# Side-chain swaps in a nanobody against an MmcQ/YjbR family protein

The target was a bacterial MmcQ/YjbR family DNA-binding protein.

Target sequence: MTADEFRNLALELPGAEERSHMDHPDFRVGGKIFATLGPGEEWGMVKLTPDQQATFVEAEPEAFEPVKGGWGLKGATRVNLDTAREPGVVRALDAAWRNTAPKSLIQKYDRR

Starting nanobody, numbered sequentially along the chain: EVQLVESGGGLVQAGGSLRLSCVASGIDVEDYWLAWYRQPPGNERDWVATIDEDGTYYADSVKGRFTVSRDNAKNTLYLQMNSLEPEDTATYYCWDFFNEIWGQGTLVTVSS

In silico complex, binder last:
């Protein structure tokens, strides 16, 4: 998928806002990052839990891999945009958003 | 342009202390996901410590001995290293997650 497709999917989530940090977009809800696009927009990142990360990496190892270092140990997951498929990315972005969004916003979204 | 410049390395005896600095330009250290890595002689770079919006995190090998902090007025990331061991001998790098940029590194040598 393209970086613009990833961006659009992230911004469809309730309360999602894009911020540009030195020409590198991040996607926030409640002021906190849940996803990013990397330099050159060749990869994305989603803030998953370690258990969620393991599930996504096992299911689609060509598309999802842990970020290196301490962030990856906490579940931050790199998305290879060249190999990632939309259904998997939608689920990953939803999980990352749920991990980050204020509880009241999640409850409102779920009651719809 | 984003730049990271490490300093403060040197020769220290086992049990000693050093404070490393990473001066940033082109980013605000307050808002960024930043890390310290180290490369022991003849080995790959290993993650040491991470700072982000959620706090600070450490590799098991340095927990309780190393502390990451930042000084937003000086736009500087610090690594306070206490109770140094010969195994801590390495070139230490600071790293910017969002831009994927390394500093030049600063050498720490711990003698027994």
């Amino acid at each position: 998928m393209t970086a613009d497709e990833f961006r659009n999917l992230a911004l469809e989530l309730p309360g999602a806002e894009e911020r540009s940090h030195m020409d590198h977009p991040d996607f926030r809800v409640g002021g906190k990052i849940f996803a990013t696009l990397g330099p050159g927009e060749e990869w994305g990142m989603v803030k998953l839990t370690p258990d969620q990360q393991a599930t996504f990496v096992e299911a689609e190892p060509e598309a999802f891999e842990p970020v290196k270092g301490g962030w990856g140990l906490k579940g931050a997951t790199r998305v290879n945009l060249d190999t990632a498929r939309e259904p998997g990315v939608v689920r990953a972005l939803d999980a990352a958003w749920r991990n980050t969004a204020p509880k009241s916003l999640i409850q409102k979204y779920d009651r719809r | 342009e984003v730049q990271l410049v490490e300093s403060g390395g040197g020769l220290v005896q086992a049990g000693g202390s050093l404070r490393l600095s990473c001066v940033a330009s082109g980013i605000d250290v307050e808002d960024y996901w930043l890390a310290w890595y180290r490369q022991p002689p003849g080995n790959e770079r290993d993650w040491v410590a991470t700072i982000d919006e959620d706090g600070t995190y450490y590799a098991d090998s340095v927990k309780g001995r190393f502390t990451v902090s930042r000084d937003n007025a000086k736009n500087t990331l610090y690594l306070q290293m206490n109770s140094l061991e010969p195994e801590d001998t390495a070139t230490y790098y600071c790293w910017d997650f969002f831009n994927e940029i390394w500093g030049q590194g600063t050498l720490v040598t711990v003698s027994s």

All structures and effects on binding are computed estimates, untested by experiment.

## Trial 1

Swapping aspartate 31 to glutamate and tyrosine 32 to proline in CDR1 worsened predicted binding. Asp31 had only grazed the target's Arg19 and His21, while Tyr32 had packed on His21 and hydrogen-bonded to its backbone. The variant could not be placed confidently. Proline removes the aromatic ring and constrains the loop, making it the likelier cause.

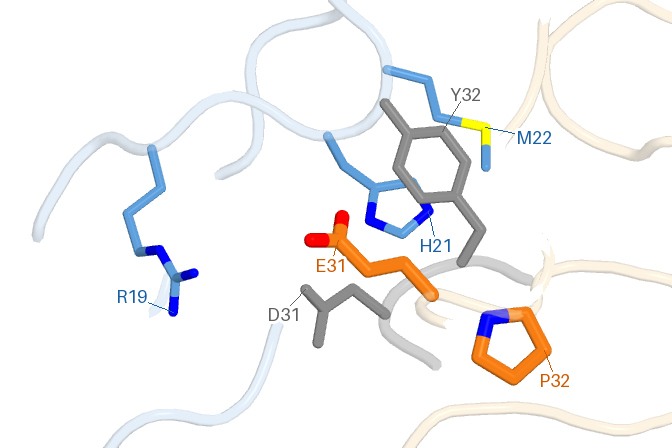
Aspartate 31 to glutamate and tyrosine 32 to proline near target Arg19, His21 and Met22, with old side chains gray, new ones orange and target residues blue. In every panel, a dashed line is a polar contact in that particular model; the text follows the consensus of the predictions, so the two can differ.

## Trial 2

The computed effect of threonine 50 to methionine with aspartate 52 to leucine was unfavorable. Both CDR2 residues had met the target's Trp71, Thr50 by packing and Asp52 by a hydrogen bond. No reliable pose emerged. Leucine cannot make that bond, and methionine may have been too long for the space.

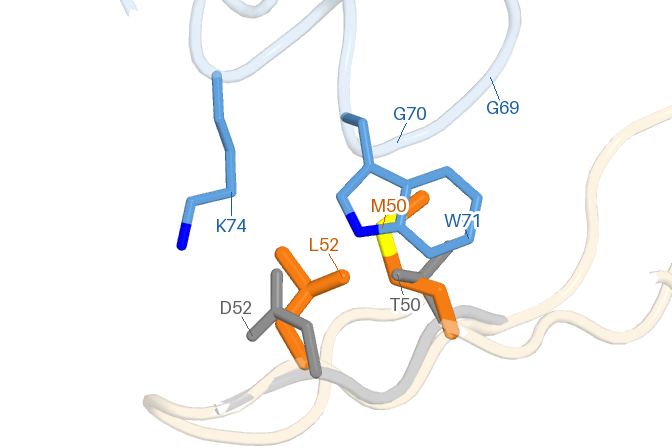
Threonine 50 to methionine and aspartate 52 to leucine, overlaid on the earlier pose, near target Gly69, Gly70, Trp71 and Lys74.

## Trial 3

Upon swapping tryptophan 33 to leucine and isoleucine 51 to leucine, the complex was predicted to form less readily. Trp33 in CDR1 had spanned the target's Ile33, Met45, Lys47 and Trp71, whereas Ile51 in CDR2 had hardly reached Trp71. The variant's placement was uncertain. Leucine probably could not cover the surface that the broad indole ring had.

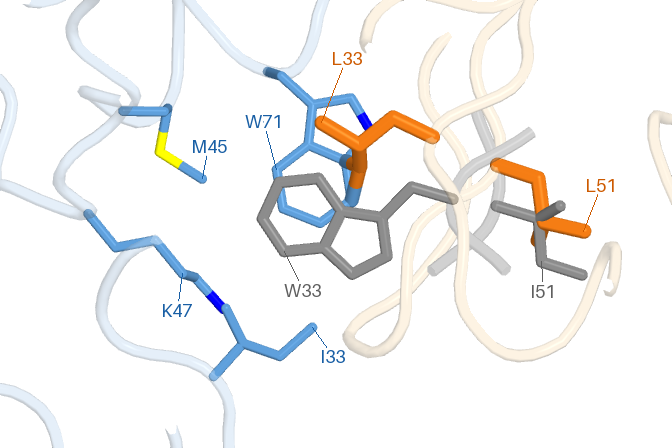
Tryptophan 33 to leucine and isoleucine 51 to leucine near target Ile33, Met45, Lys47 and Trp71.

## Trial 4

Changing aspartate 31 to alanine and tryptophan 33 to leucine decreased the nanobody's predicted affinity. Again there was no dependable pose. Asp31 had made little contact, and both this trial and the last removed Trp33, which pointed toward the lost ring without isolating it.

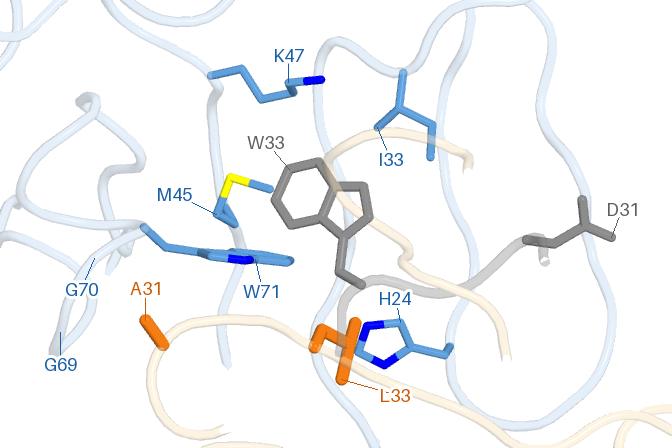
Aspartate 31 to alanine and tryptophan 33 to leucine, with target residues including Ile33, Met45, Lys47 and Trp71.

## Trial 5

With aspartate 54 to tryptophan and tyrosine 57 to tryptophan in CDR2, modeled binding worsened. Asp54 had formed a salt bridge with the target's Lys47, and Tyr57 had packed on and hydrogen-bonded to target Lys74. The new contacts could not be established. Tryptophan at 54 put a bulky, neutral ring where a charge had been paired.

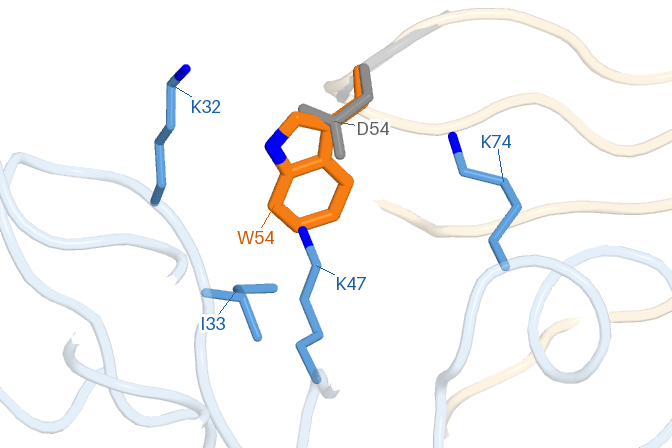
Aspartate 54 to tryptophan, overlaid on the earlier pose, near target Lys32, Ile33, Lys47 and Lys74.

## Trial 6

Tyrosine 57 to tryptophan alone had a favorable predicted effect. Trp57 gave up the hydrogen bond to the target's Lys74 but still packed against it, also reaching Gly70 and Trp71 and bonding to the Gly70 backbone. The larger ring apparently covered this helix better. Framework residues Tyr37 and Trp47 also gained hydrogen bonds to the backbone of target Gly69.

This variant became the current lead, and it implicated the position 54 swap in trial 5.

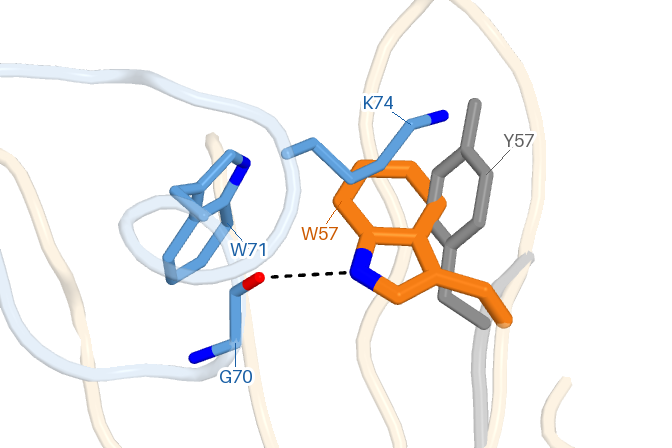
Tyrosine 57 to tryptophan beside target Gly70, Trp71 and Lys74.

## Trial 7

After aspartate 54 to glutamate and tryptophan 57 to tyrosine, the modeled complex formed less readily. The variant found no convincing pose. Restoring tyrosine undid the previous gain, which could suffice as an explanation. Glutamate kept the charge that had paired with the target's Lys47, and any cost of its extra length could not be separated out.

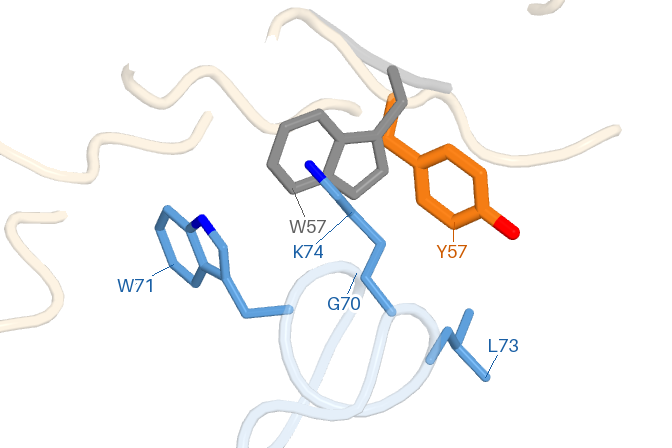
Tryptophan 57 to tyrosine near target Gly70, Trp71, Leu73 and Lys74.

## Trial 8

Swapping aspartate 52 to isoleucine and tryptophan 57 to tyrosine sharply decreased predicted affinity. The variant, whose pose was unresolved, lacked both the larger ring against the target's helix and the carboxylate that had bonded to target Trp71. As in trial 2, a hydrocarbon side chain at 52 accompanied a loss.

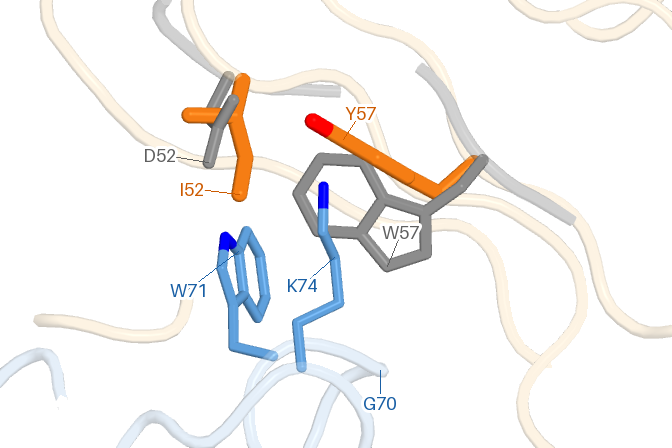
Aspartate 52 to isoleucine and tryptophan 57 to tyrosine, overlaid on the earlier pose, near target Gly70, Trp71 and Lys74.

## Trial 9

Phenylalanine 97 to histidine in CDR3 made predicted binding much worse. Phe97 had rested against the target's Trp43, Met45, Val67 and Trp71, and the variant had no trustworthy pose. Histidine is also aromatic, but smaller and more polar, so this patch seemed to need a hydrophobic ring.

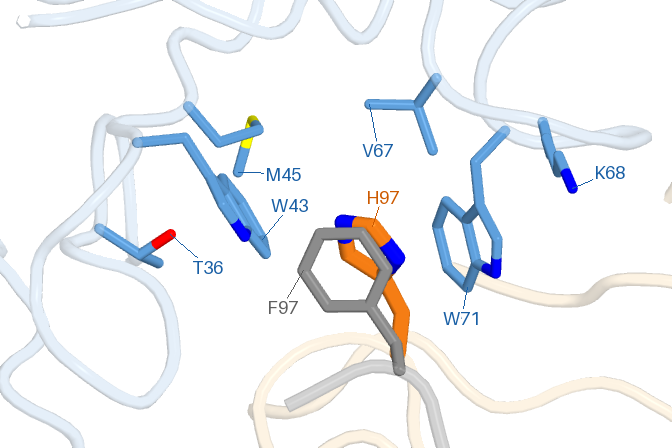
Phenylalanine 97 to histidine among target residues including Trp43, Met45, Val67 and Trp71.

## Trial 10

The modeled effect of glutamate 53 to aspartate in CDR2 was unfavorable. In the current lead, Glu53 had only brushed the target's Ile33 and Lys47. The shorter Asp53 brushed Ile33 alone, while the binder's Tyr32 gained packing on target Met22. Reach may have mattered, but such faint contacts did not explain the result.

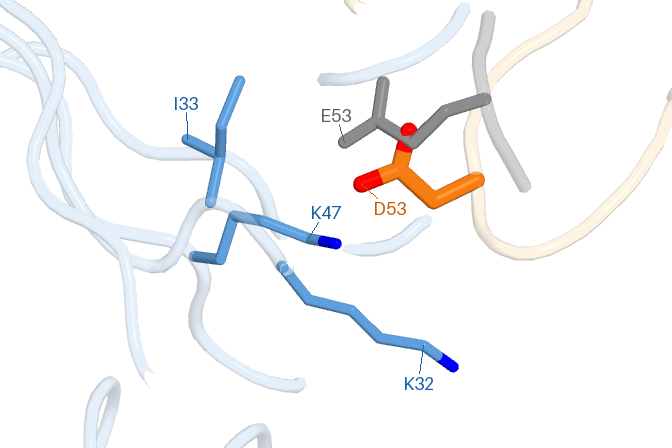
Glutamate 53 to aspartate near target Lys32, Ile33 and Lys47.

## Trial 11

Upon swapping aspartate 31 to glutamate and threonine 50 to valine, the complex was predicted to form more readily. Asp31 had held no steady contact, but the longer Glu31 reached a salt bridge with the target's Arg19. Val50, shaped like threonine but nonpolar, kept the packing on target Trp71 and lost a hydrogen bond to the Gly69 backbone.

The binder's Tyr37 and Trp47 also lost their bonds to Gly69, while its Glu53 gained one to the backbone of target Ile33. Neither swap could be credited alone, and both entered the current lead.

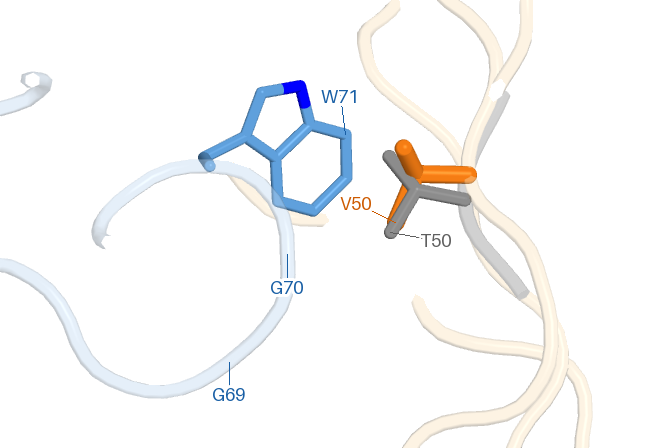
Threonine 50 to valine beside target Gly69, Gly70 and Trp71.

## Trial 12

Changing phenylalanine 98 to valine and asparagine 99 to leucine in CDR3 greatly increased predicted affinity. Phe98 had packed on the target's His24, Ile33 and Thr36, which Val98 only skimmed. Asn99 had hydrogen-bonded to His24, whereas Leu99 packed on both His21 and His24 and bonded to His24 through its backbone. Moving bulk from 98 to 99 may have seated the loop better, though the swaps were not separated.

Elsewhere, the binder's Val2 met target Met22, its Glu31 backbone bonded to Arg28, and its Asp52 formed a salt bridge with Lys74. Its Tyr32 stopped packing on His21, and its Trp57 lost the Gly70 bond and Trp71 packing. Both swaps were carried into the current lead.

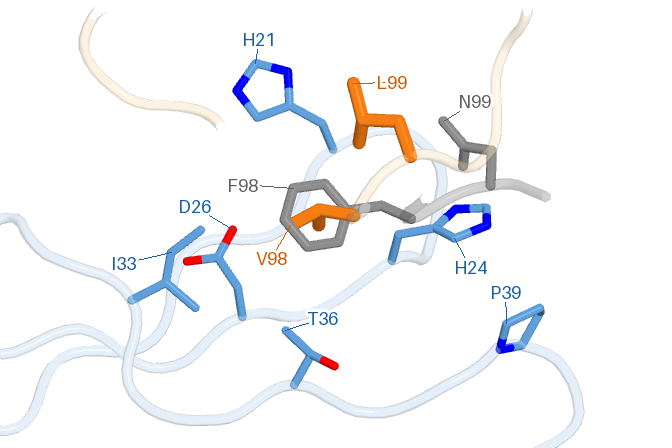
Phenylalanine 98 to valine and asparagine 99 to leucine, with target residues including His21, His24, Ile33 and Thr36.

## Trial 13

With leucine 99 to tryptophan, computed binding worsened. Trp99 kept leucine's contacts and added packing on the target's Ser20. Despite further gains nearby, the binder lost its Asp52 bond to Trp71, Val2 packing on Met22 and Glu100 packing on His24. The larger ring may have shifted the nanobody at the expense of other contacts.

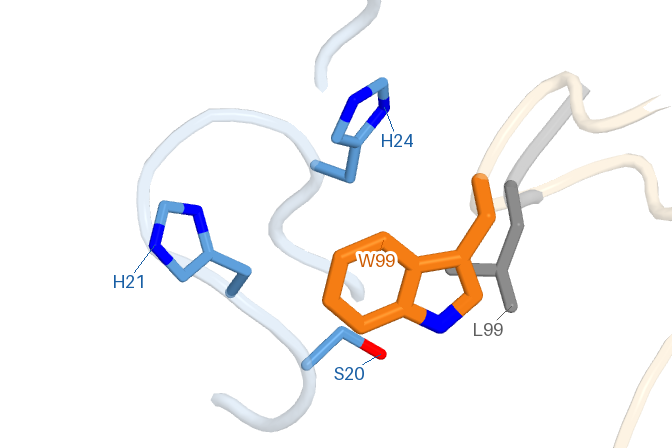
Leucine 99 to tryptophan beside target Ser20, His21 and His24.

## Trial 14

The predicted effect of isoleucine 27 to leucine with leucine 34 to asparagine in CDR1 was strongly unfavorable. Before and after, position 27 merely grazed the target's His21, and position 34 its Trp71. Yet the binder's Asp52 lost its salt bridge to Lys74, and its Leu99 and Glu100 loosened from His24. Position 34 usually faces a nanobody's core, so a polar residue there may have unsettled the loops.

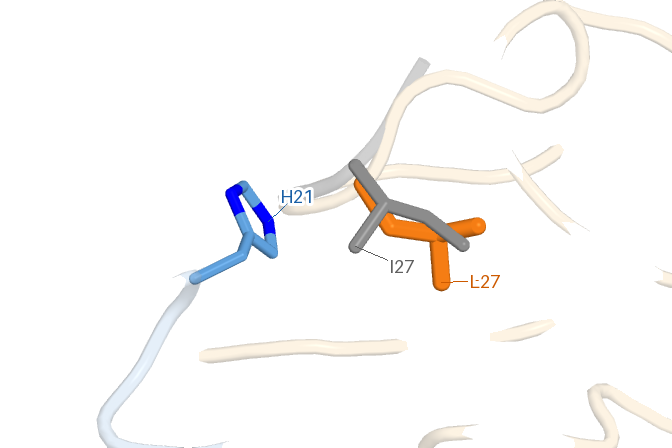
Isoleucine 27 to leucine near target His21, with the old binder overlaid on the new pose.

## Trial 15

After leucine 34 to methionine, the modeled complex formed about as readily. Both side chains made only marginal contact with the target's Trp71. The result fitted a supporting position that accepts similar hydrophobic residues, and the current lead kept leucine.

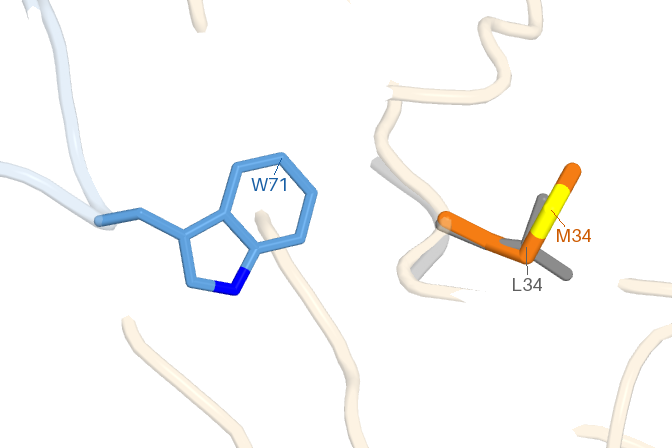
Leucine 34 to methionine near target Trp71.

## Trial 16

Swapping tyrosine 32 to arginine and valine 98 to alanine decreased expected affinity. Tyr32 had lain loosely by the target's Arg19, His21, Asp26 and Arg28, and Arg32 hydrogen-bonded to His21. Ala98, like valine, made only light contact. However, the binder's Glu31 lost its bond to Arg28, and its Leu99 and Glu100 weakened their hold on His24. Added positive charge near the target's arginines, or too little bulk at 98, could have been responsible.

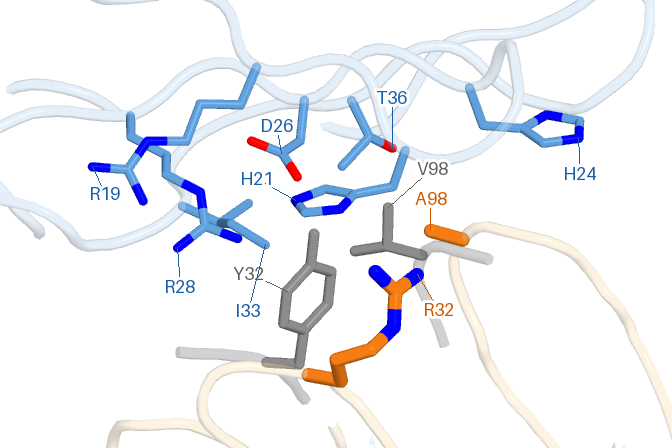
Tyrosine 32 to arginine and valine 98 to alanine, with target residues including Arg19, His21, His24 and Arg28.

## Trial 17

Tyrosine 32 to leucine with aspartate 54 to serine made modeled binding much worse. Leu32 kept no steady contact. Asp54 had formed salt bridges with the target's Lys32 and Lys47, whereas neutral Ser54 only brushed Lys47 and Lys74. The binder's Glu100 also stopped packing on His24. The missing charge was a plausible cause, although the tyrosine swap may have contributed.

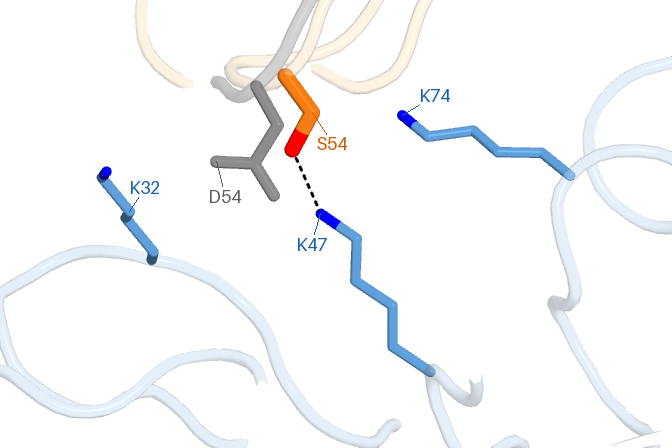
Aspartate 54 to serine near target Lys32, Lys47 and Lys74.

## Trial 18

Aspartate 52 to isoleucine alone had a strongly unfavorable computed effect. Asp52 had hydrogen-bonded to the target's Trp71 and paired with its Lys74. Isoleucine can do neither, and the variant could not be positioned with confidence. This isolated swap supported the need for a polar partner suggested by trials 2 and 8.

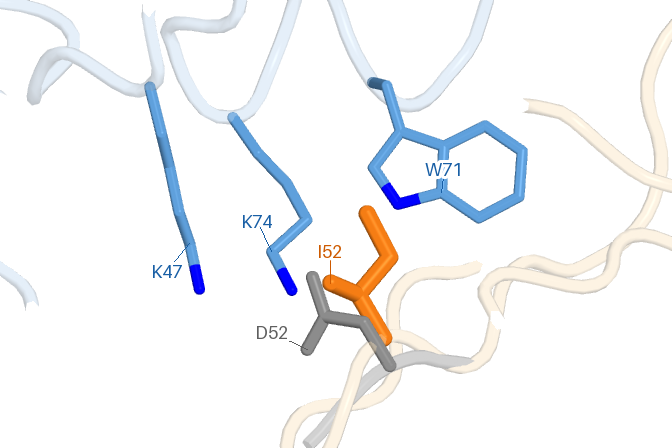
Aspartate 52 to isoleucine, overlaid on the earlier pose, near target Lys47, Trp71 and Lys74.

## Trial 19

Upon swapping glutamate 31 to tryptophan, the complex was predicted to form less readily. Trp31 kept the backbone bond to the target's Arg28 and packed on target Gly31, but lost the salt bridge to Arg19. The binder's Asp52 also let go of Trp71 and Lys74, and its Glu100 of His24. The added packing apparently did not make up for these losses.

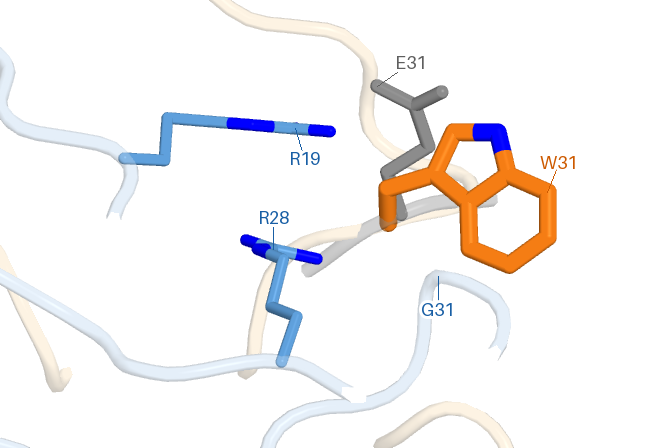
Glutamate 31 to tryptophan near target Arg19, Arg28 and Gly31.

## The final design and what the target favors

The best design came from trial 12 and was predicted to bind far better than the start, with a confidently modeled interface. It carried aspartate 31 to glutamate, threonine 50 to valine, tyrosine 57 to tryptophan, phenylalanine 98 to valine and asparagine 99 to leucine.

Final sequence: EVQLVESGGGLVQAGGSLRLSCVASGIDVEEYWLAWYRQPPGNERDWVAVIDEDGTWYADSVKGRFTVSRDNAKNTLYLQMNSLEPEDTATYYCWDFVLEIWGQGTLVTVSS

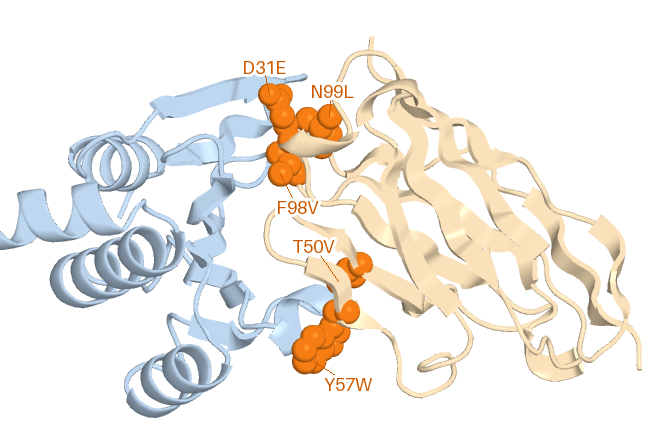
The final complex, with the target pale blue, the binder pale orange and side chains that differ from the start as orange spheres.

The predictions favored a hydrophobic center around the target's Trp71 and Met45. The binder's Trp33 and Phe97 packed on both, with Ala35, Val50 and Trp95 also against Trp71. Along the same target helix, the binder's Trp47 covered Gly70 and Leu73, and tryptophan outperformed tyrosine at 57, beside Lys74.

Around this center, the models favored acidic side chains facing basic target residues: Glu31 toward Arg19, Asp52 toward Lys74 and the Trp71 ring, and Asp54 toward Lys32 and Lys47. Glutamate suited position 53 better than aspartate. By the target's His21 and His24, they favored the medium-sized hydrophobic pair Val98 and Leu99.

The clearest swaps to avoid, each computed alone, were histidine at 97, isoleucine at 52, aspartate at 53, and tryptophan at 31 or 99. Paired swaps also argued, less directly, against shrinking Trp33, replacing Tyr32 or Asp54, and making position 34 polar.